# An antibody Fv against a Clostridium heme-binding protein

The target, a Clostridium heme-binding protein or possibly one domain of it: MIDLNENKYLNLKIATHVIEAVQQIANNYGTPVVIAIANEWGTPIAIHFMDEALPASFDIALNKAYTSATVRLSTEEIRELSRDGGELFGINNSNNNKIVSFPGGFTLKINEKVVGGVGVSGGTAKYDNELAFLAKEIYGEVIKWMITQN

The starting antibody Fv: VH: QVQLVQSGAEVKKPGSSVKVSCKASGGTLSNSVVSWVRQAPGQGLEWMGGINVILGTANYAQKFQGRVTITADESTSTAYMELSSLRSEDTAVYYCARAEIYGGFQFFPAWTRMDIWGQGTTVTVSS VL: QSALTQPASVSASPGQSITISCTGTSSNELLYVFLSWYQQHPGKAPKLLIFDVNKRPSGVSHRFSGSKSGNTASLTISGLQAEDEADYYCSSLESIRSAVFGTGTKVTVL

Folding the sequences together gives this model.
């Protein structure tokens, strides 16, 4: 049962672990953020609102995680596809305006299958995107470890 | 006090392989990452790769991918580095170095926190 | 080629202070917060002086301090002494799975 194995590899404990690692990086850099992880249906699993992060970033981080998980692309890829004249132009108005078309969100994957998404908001677009990328990479290491234990 | 003791100097011919050992004395490697760093004569330090002994996974610098194999044996507290297809430019001193890991989610910063170093192993590849 | 650039050499007289720079070109500068400094005397293994930009291991003199501004980390040696004559290397994460060393700086005490 593939779905039973997916709950083993993306759940509250794993999501919290990834978020705390990213939070430590943000603390050491000195710019607080909101960090969110959602499952493959876009349902939030965990969100950390770092002290003094921008209030607007709560919904933005959630929506980046939702977008990455459900559209199955990073939010920077969606930005490129949604430029004026692009194939996905106007996608940010879809799904009750929950689709984010600017950087800071990445898919979480197992063997190329999207199982969720991570979103980061609170700094510049570049900073948020670099943190979200690291979150994706850290998740990959956790999965690599869990698969090796079998 | 924990010490890392490496195997002795090696003289090798081009095309052969070398396997260098790194044994913890006065402690274990069980909560450690172990890196391998080389230094050619008159040159700087070069990170080759390392192993997370907790996770049992090894990572390699792109330059060495496919030629280097890094392993560890927790029961003997020994790490190994094997470099194959040796060339004259592989002549260098090879160091092992350790970082202890505290807390699972912080293991990745340990790659730059090498606090205990072996004495070095000179490998000479003569053509 | 290393992505961390250091000056090839620095020299000063005893008692003076020197600063060694380490400049990265990595697109992901966030990993730079895990930067370390190593001292290496001729014929000896490197010794960890500074980790996480500015933290000293137990037993390292307070004359050694680290800092960072943007993509440039700095090691400062105050009250320069003869035994400080050595090679100095910075090291940073290249990814969460790997590290890289700087090009190295030879410090000469005049």
């Amino acid at each position: 049962m593939i779905d039973l194995n997916e709950n083993k590899y993306l759940n509250l404990k794993i999501a919290t672990h990834v978020i705390e690692a990213v939070q430590q990086i943000a603390n050491n850099y000195g710019t607080p953020v909101v960090i969110a992880i959602a499952n493959e249906w876009g349902t939030p699993i965990a969100i950390h609102f770092m002290d003094e992060a921008l209030p607007a970033s709560f919904d933005i981080a959630l929506n980046k995680a939702y977008t990455s998980a459900t559209v199955r692309l990073s939010t920077e890829e969606i930005r490129e596809l949604s430029r004026d004249g692009g194939e996905l132009f106007g996608i940010n108005n879809s799904n009750n305006n929950k689709i984010v078309s600017f950087p800071g969100g990445f898919t979480l994957k197992i063997n190329e299958k999207v199982v969720g998404g991570v979103g980061v908001s609170g700094g510049t677009a570049k900073y948020d995107n670099e943190l979200a990328f690291l979150a994706k990479e850290i998740y990959g290491e956790v999965i690599k470890w869990m698969i090796t234990q079998n | 006090q924990v010490q890392l003791v490496q195997s002795g100097a090696e003289v090798k011919k081009p095309g052969s392989s070398v396997k260098v050992s790194c044994k913890a004395s006065g402690g274990t490697l069980s909560n450690s990452v172990v890196s391998w760093v080389r230094q050619a004569p008159g040159q700087g330090l070069e990170w080759m790769g390392g192993i997370n002994v907790i996770l049992g996974t090894a990572n390699y610098a792109q330059k060495f991918q496919g030629r280097v194999t890094i392993t560890a044996d927790e029961s003997t507290s020994t790490a190994y580095m094997e470099l194959s297809s040796l060339r004259s430019e592989d002549t260098a001193v090879y160091y092992c170095a350790r970082a202890e890991i505290y807390g699972g989610f912080q293991f990745f910063p340990a790659w730059t926190r090498m606090d205990i170093w072996g004495q070095g192993t000179t490998v000479t590849v003569s053509s | 080629q290393s992505a961390l650039t250091q000056p090839a050499s620095v020299s000063a007289s005893p008692g003076q202070s020197i600063t060694i720079s380490c400049t990265g070109t990595s697109s992901n500068e966030l990993l730079y917060v895990f930067l370390s400094w190593y001292q290496q005397h001729p014929g000896k293994a490197p010794k960890l002086l500074i980790f996480d930009v500015n933290k000293r291991p137990s037993g390292v003199s307070h004359r050694f301090s680290g800092s960072k501004s943007g993509n440039t980390a700095s090691l400062t040696i105050s009250g320069l002494q003869a035994e400080d004559e050595a090679d100095y290397y910075c090291s940073s994460l290249e990814s969460i799975r790997s590290a890289v060393f700087g090009t190295g700086t030879k410090v000469t005490v005049l």

The site lay on target helices, from His17 to Tyr29 and from Lys126 to around Trp145. It mixed hydrophobic side chains such as Ile25, Leu134 and Ile138 with the acidic Glu130, Glu137 and Glu141.

Binder residues are labelled heavy or light and numbered sequentially along each chain, without an antibody numbering scheme. All structures and binding effects were computed, and none was measured. Each design was made from the running best, initially the starting Fv.

## The heavy loops and their light-chain neighbours

Once heavy threonine 57 to isoleucine and heavy glutamate 100 to valine were made, the binder was predicted to grip about as tightly as the running best, which stayed in place. Neither original residue had held a lasting contact. Ile57, in CDR-H2, only grazed target Lys144 and Thr148, and Val100 remained uninvolved, so the added hydrophobic surface apparently found little to cover.

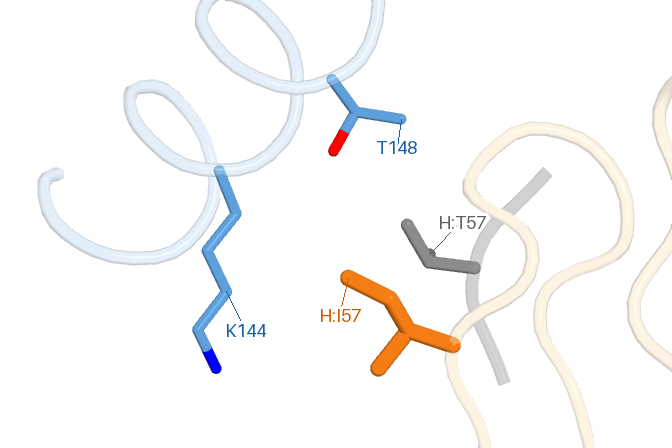
Heavy threonine 57 to isoleucine near target Lys144 and Thr148, with the old side chain gray, the new one orange and target residues blue. Each close-up shows one of several predicted models, with close polar atoms joined by dashes; the text goes by what most predictions agree on, which may be fewer bonds.

The design with heavy glycine 104 to aspartate and light leucine 31 to valine was compared with the running best, and its predicted binding was judged far worse. It could not be placed reliably on the target and was dropped. Gly104, in CDR-H3, had made no consistent contact, while Leu31, in CDR-L1, had rested against target Leu134. The new charge may have been hard to accommodate, or the shorter valine may have fallen short of Leu134.

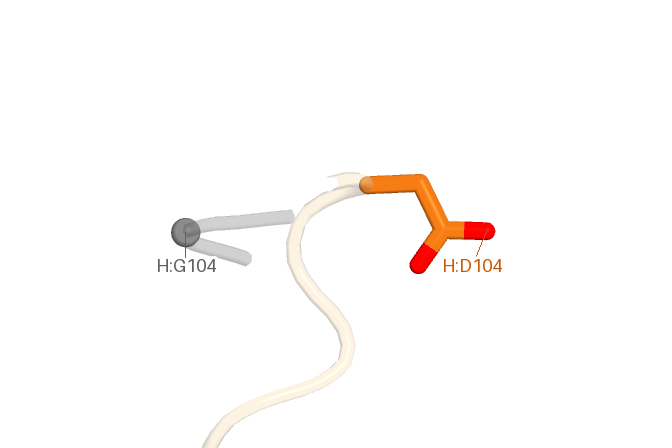
Heavy glycine 104 to aspartate, laid onto the earlier design's pose, with no target residue close enough to draw.

With heavy phenylalanine 108 to tyrosine and light leucine 31 to valine, modelled binding strength seemed far lower than for the running best. Again no dependable pose emerged. Phe108 had lain against target Ile25 and Ile138, hydrophobic surroundings that might poorly suit a hydroxyl. Val31 was common to this design and the previous one, making it a suspect, but it was never tried alone.

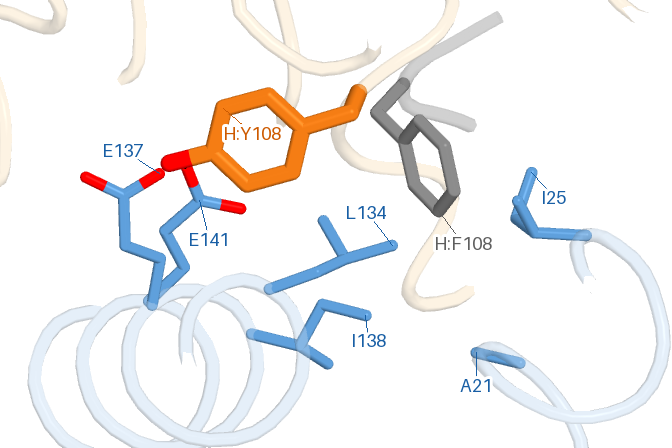
Heavy phenylalanine 108 to tyrosine among target Ala21, Ile25, Leu134, Glu137, Ile138 and Glu141.

After light valine 33 to proline and light isoleucine 96 to valine, predicted affinity was lower, and the starting Fv remained the running best. Pro33 kept target Asn28 but lost Tyr29, while Val96, in CDR-L3, kept Glu137 but lost Ile138. Light Phe34 gained contact with target Gln24, but heavy Gln106 lost its hydrogen bond there. Both swaps gave up hydrophobic contact, so either could have contributed.

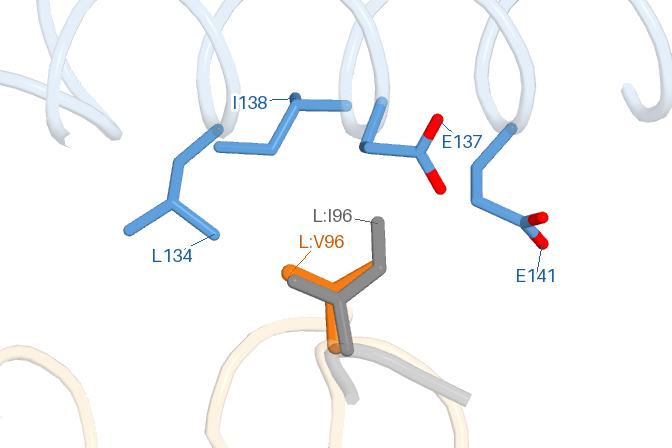
Light isoleucine 96 to valine beside target Leu134, Glu137, Ile138 and Glu141.

The binder was next changed by heavy leucine 55 to tyrosine and heavy methionine 114 to phenylalanine. What followed was a predicted enhancement of binding, and this became the running best. Leu55 had leaned on target Trp145, whereas Tyr55 hydrogen-bonded to Glu141 and lay against Thr148. Heavy Gln106 lost its bond to target Gln24. Position 114 engaged the target neither before nor after, so any contribution was presumably indirect, perhaps through the shape of CDR-H3.

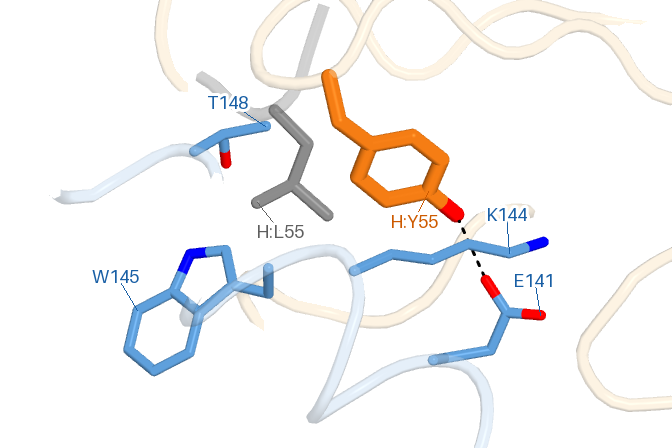
Heavy leucine 55 to tyrosine near target Glu141, Lys144, Trp145 and Thr148.

The binder with heavy isoleucine 54 to leucine was expected to bind about as avidly as the running best, and the swap was not kept. Ile54 had only brushed target Trp145, Thr148 and Gln149, and Leu54 made no lasting contact. Those glancing touches evidently contributed little.

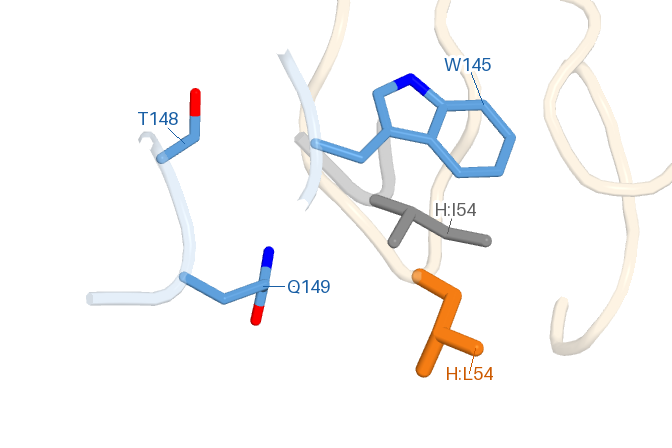
Heavy isoleucine 54 to leucine near target Trp145, Thr148 and Gln149.

## CDR-H3 and the contacts on either side

Once heavy phenylalanine 107 to aspartate and light isoleucine 96 to histidine were made, the binder was predicted to grip far more loosely than the running best. Phe107 had covered target Val142 and Trp145, a greasy surface ill suited to a carboxylate, and Asp107 engaged nothing. His96 retained target Glu137 but lost Ile138 and Glu141. Light Leu31 also left target Leu134, and light Arg97 lost its salt bridge to Glu137. A new hydrogen bond from light Asp52 to target Asn28 apparently could not compensate.

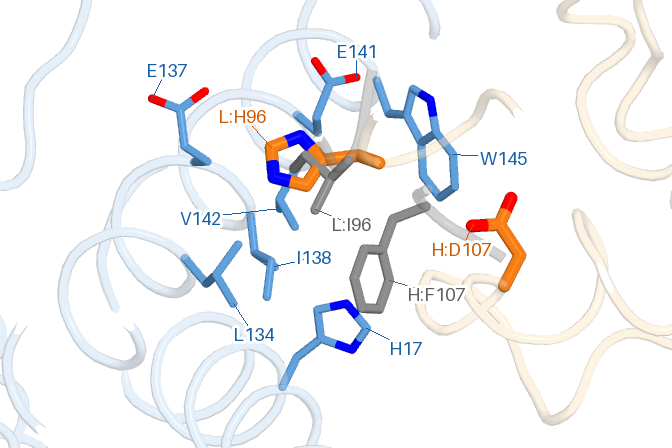
Light isoleucine 96 to histidine and heavy phenylalanine 107 to aspartate, with target Glu137, Ile138, Glu141, Val142 and Trp145.

The design with light leucine 30 to arginine and light phenylalanine 34 to isoleucine was set against the running best, and its computed binding was judged far worse. Its pose was too uncertain to interpret. Leu30 had nestled among target Tyr29, Tyr127, Glu130, Leu131 and Leu134, and Phe34 had covered Ile25. Arginine may have fitted that largely hydrophobic recess badly despite the nearby glutamate, though losing the ring at 34 could also have mattered.

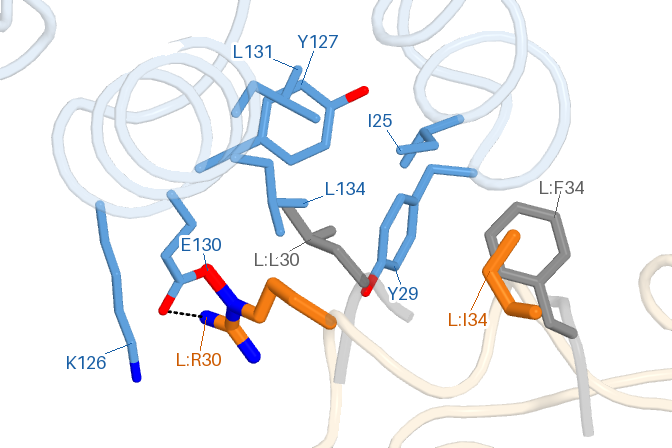
Light leucine 30 to arginine and phenylalanine 34 to isoleucine, with target Ile25, Tyr29, Tyr127, Glu130, Leu131 and Leu134.

With heavy tyrosine 55 to leucine and heavy proline 109 to valine, predicted binding strength seemed higher, giving a new running best that still carried heavy Phe114. The restored Leu55 traded the Glu141 hydrogen bond and Thr148 contact for target Trp145, so that bond was dispensable here. Val109 sat against target Glu141 as proline had, and light Leu30 lost touch with Leu134. The contacts did not explain the gain, though replacing proline may have let CDR-H3 settle differently.

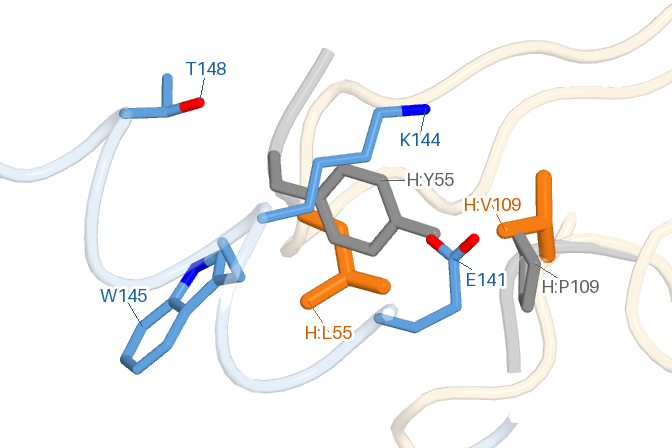
Heavy tyrosine 55 to leucine and proline 109 to valine near target Glu141, Lys144, Trp145 and Thr148.

After light isoleucine 96 to methionine, modelled affinity was lower, and isoleucine stayed. Met96 kept target Glu137 and Ile138 and added Glu141, while light Leu30 regained Leu134. However, heavy Val109 lost target Glu141, and light Arg97 lost its salt bridge to Glu137. This single swap suggested that a longer, more flexible side chain could reach more of the target while unsettling useful neighbours.

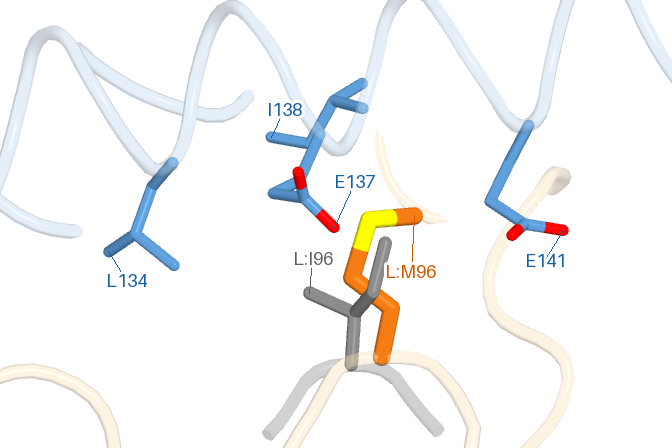
Light isoleucine 96 to methionine beside target Leu134, Glu137, Ile138 and Glu141.

The binder was then changed by heavy glycine 104 to tryptophan and light arginine 97 to histidine. A large predicted impairment followed, and neither swap was kept. Gly104 had skimmed target His17, Ala21 and Gln24, whereas Trp104 hydrogen-bonded to His17 and spread over Val142 and Trp145. Heavy Leu55 gained target Lys144 and light Leu30 gained Leu134, but heavy Phe107 lost Val142 and heavy Val109 lost Glu141. His97 offered a hydrogen bond to target Glu141 in place of arginine's salt bridges to Glu137 and Glu141. Crowding by the indole and weaker charge pairing were both plausible causes.

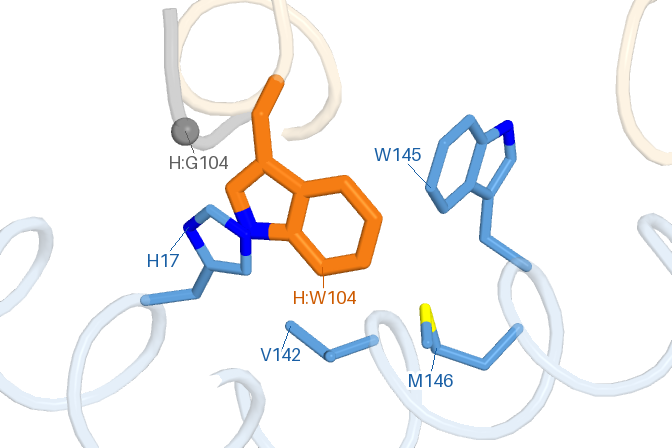
Heavy glycine 104 to tryptophan, with the old binder laid onto the new pose, near target His17, Val142, Trp145 and Met146.

## CDR-L1 and the CDR-H3 backbone

The binder with heavy glycine 103 to proline and light valine 33 to proline was expected to bind far less avidly than the running best. The contacts hardly explained this. Position 103 still grazed target Gln24, position 33 still met Asn28 and Tyr29, and only heavy Val109's contact with Glu141 disappeared. Proline restricts the backbone and removes its amide hydrogen, which may have strained either loop.

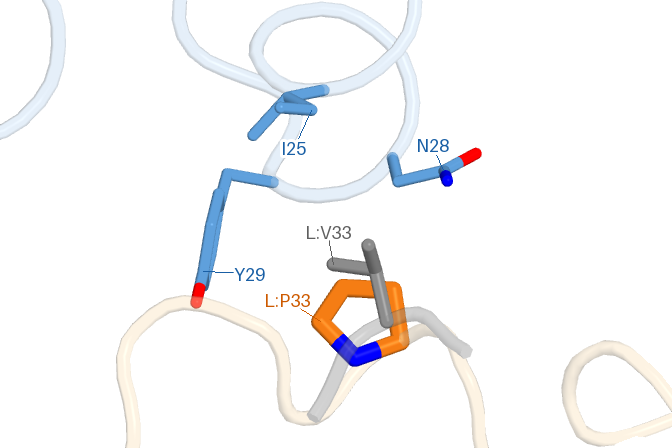
Light valine 33 to proline beside target Ile25, Asn28 and Tyr29.

Once heavy threonine 57 to proline and light leucine 30 to tyrosine were made, the predicted grip was far looser than that of the running best. Position 57 stayed peripheral, its faint contact moving from target Glu141 to Lys144. Tyr30 met target Glu130 and Leu134 but gave up Tyr29, Tyr127 and Leu131, suggesting that the ring did not fit leucine's recess. Light Glu29 gained a salt bridge to target Lys126, and light Ile96 reached Glu141 as heavy Val109 lost it. The proline's share of the decline remained unknown.

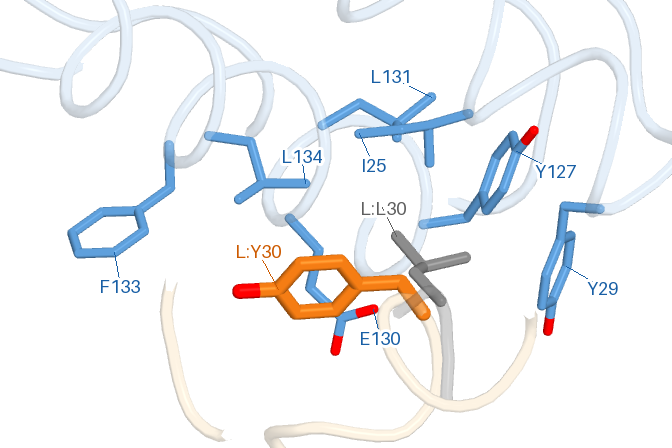
Light leucine 30 to tyrosine among target Tyr29, Tyr127, Glu130, Leu131 and Leu134.

The design with heavy valine 109 to threonine and light leucine 30 to proline was weighed against the running best, and its modelled binding was judged far worse. No trustworthy pose was found. Threonine added polarity where valine had met target Glu141, and proline probably could not fill the recess by Tyr29, Tyr127 and Leu131. Every replacement of Leu30 had fared badly, though always alongside another swap.

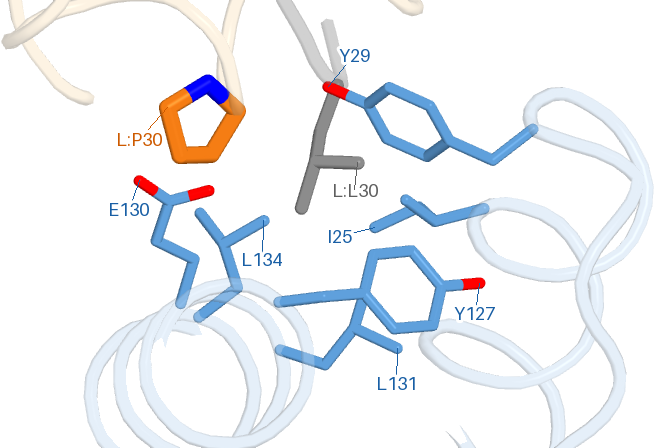
Light leucine 30 to proline near target Tyr29, Tyr127, Glu130, Leu131 and Leu134.

## CDR-H3 against the target helices

With heavy glycine 104 to serine, predicted binding strength seemed higher, and the design became the running best. Where glycine had only skimmed the helix, Ser104 made a backbone hydrogen bond to target His17 and lay against Glu20 and Ala21. Being the only swap, it earned the credit. A small, uncharged side chain apparently seated the loop better, without aspartate's charge or tryptophan's bulk.

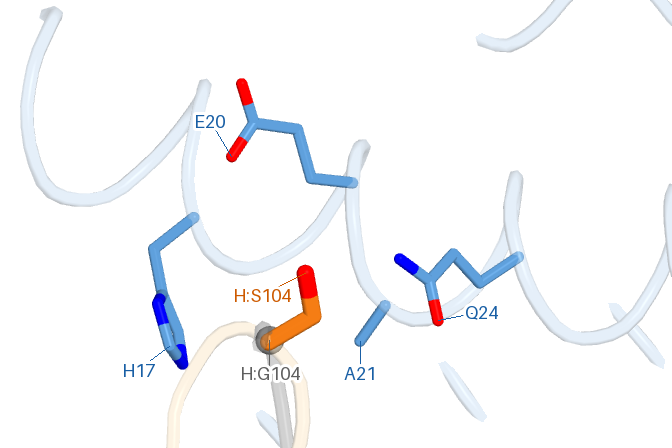
Heavy glycine 104 to serine beside target His17, Glu20, Ala21 and Gln24.

After heavy phenylalanine 108 to glycine, computed affinity was far lower, and phenylalanine stayed. The contact with target Ile138 vanished, heavy Ser104 and Gln106 both lost His17, and heavy Val109 lost Glu141. New contacts appeared at the edges, from heavy Thr57 to target Trp145, light Ser27 to Lys126 and light Asn28 to Glu130. The ring seemed to have both covered hydrophobic surface and steadied CDR-H3.

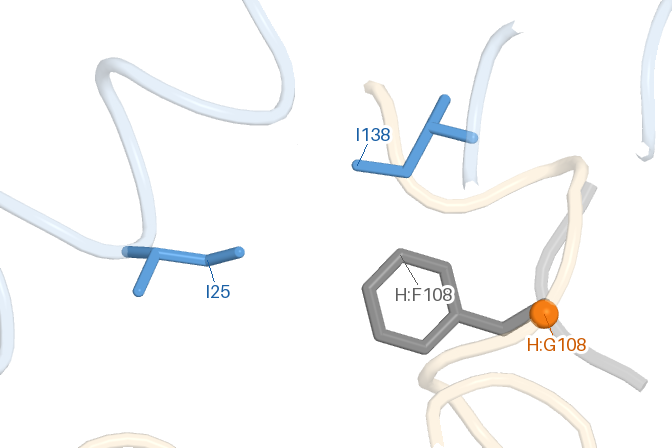
Heavy phenylalanine 108 to glycine near target Ile25 and Ile138.

## The whole interface

The overall best design carried heavy glycine 104 to serine, proline 109 to valine and methionine 114 to phenylalanine, with the light chain unchanged. It was predicted to bind far better than the start, with a confidently modelled interface.

Its sequences: VH: QVQLVQSGAEVKKPGSSVKVSCKASGGTLSNSVVSWVRQAPGQGLEWMGGINVILGTANYAQKFQGRVTITADESTSTAYMELSSLRSEDTAVYYCARAEIYGSFQFFVAWTRFDIWGQGTTVTVSS VL: QSALTQPASVSASPGQSITISCTGTSSNELLYVFLSWYQQHPGKAPKLLIFDVNKRPSGVSHRFSGSKSGNTASLTISGLQAEDEADYYCSSLESIRSAVFGTGTKVTVL

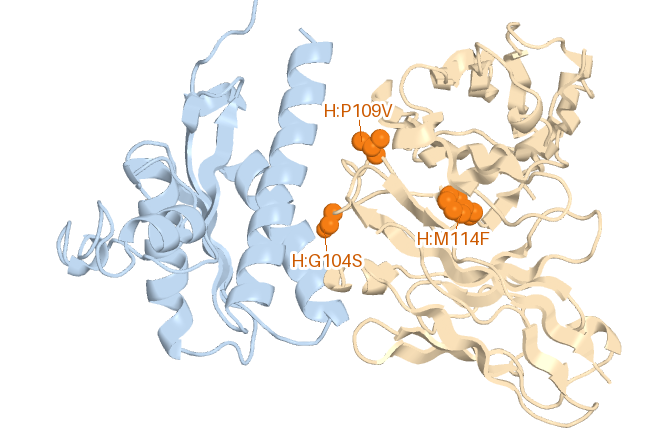
The final complex, with the target pale blue, the binder pale orange and side chains that differ from the start as orange spheres.

The predictions favored a hydrophobic CDR-H3, with heavy Phe105 against target Ala21, Gln24 and Ile25, Phe107 against Val142 and Trp145, and Phe108 on Ile138. Heavy 104 preferred a small, neutral serine beside target His17. Heavy Val109 and Phe114 each came with a predicted gain, though neither was isolated, and heavy Leu55 covered target Trp145.

On the light side, the favored designs kept Leu30 in the recess by target Tyr29 and Tyr127, Leu31 on Leu134, Val33 by Asn28 and Phe34 on Ile25. They also kept branched Ile96 on target Ile138 and positively charged Arg97 against Glu137 and Glu141.

The predictions argued most directly against removing the ring at heavy 108 or putting methionine at light 96. Paired swaps also cautioned against charges on the hydrophobic patches, bulk at heavy 104 or light 30, shortening light 31, and new prolines in the contact loops. Extra contacts brought no predicted benefit when they came at the cost of the central packing or the salt bridges.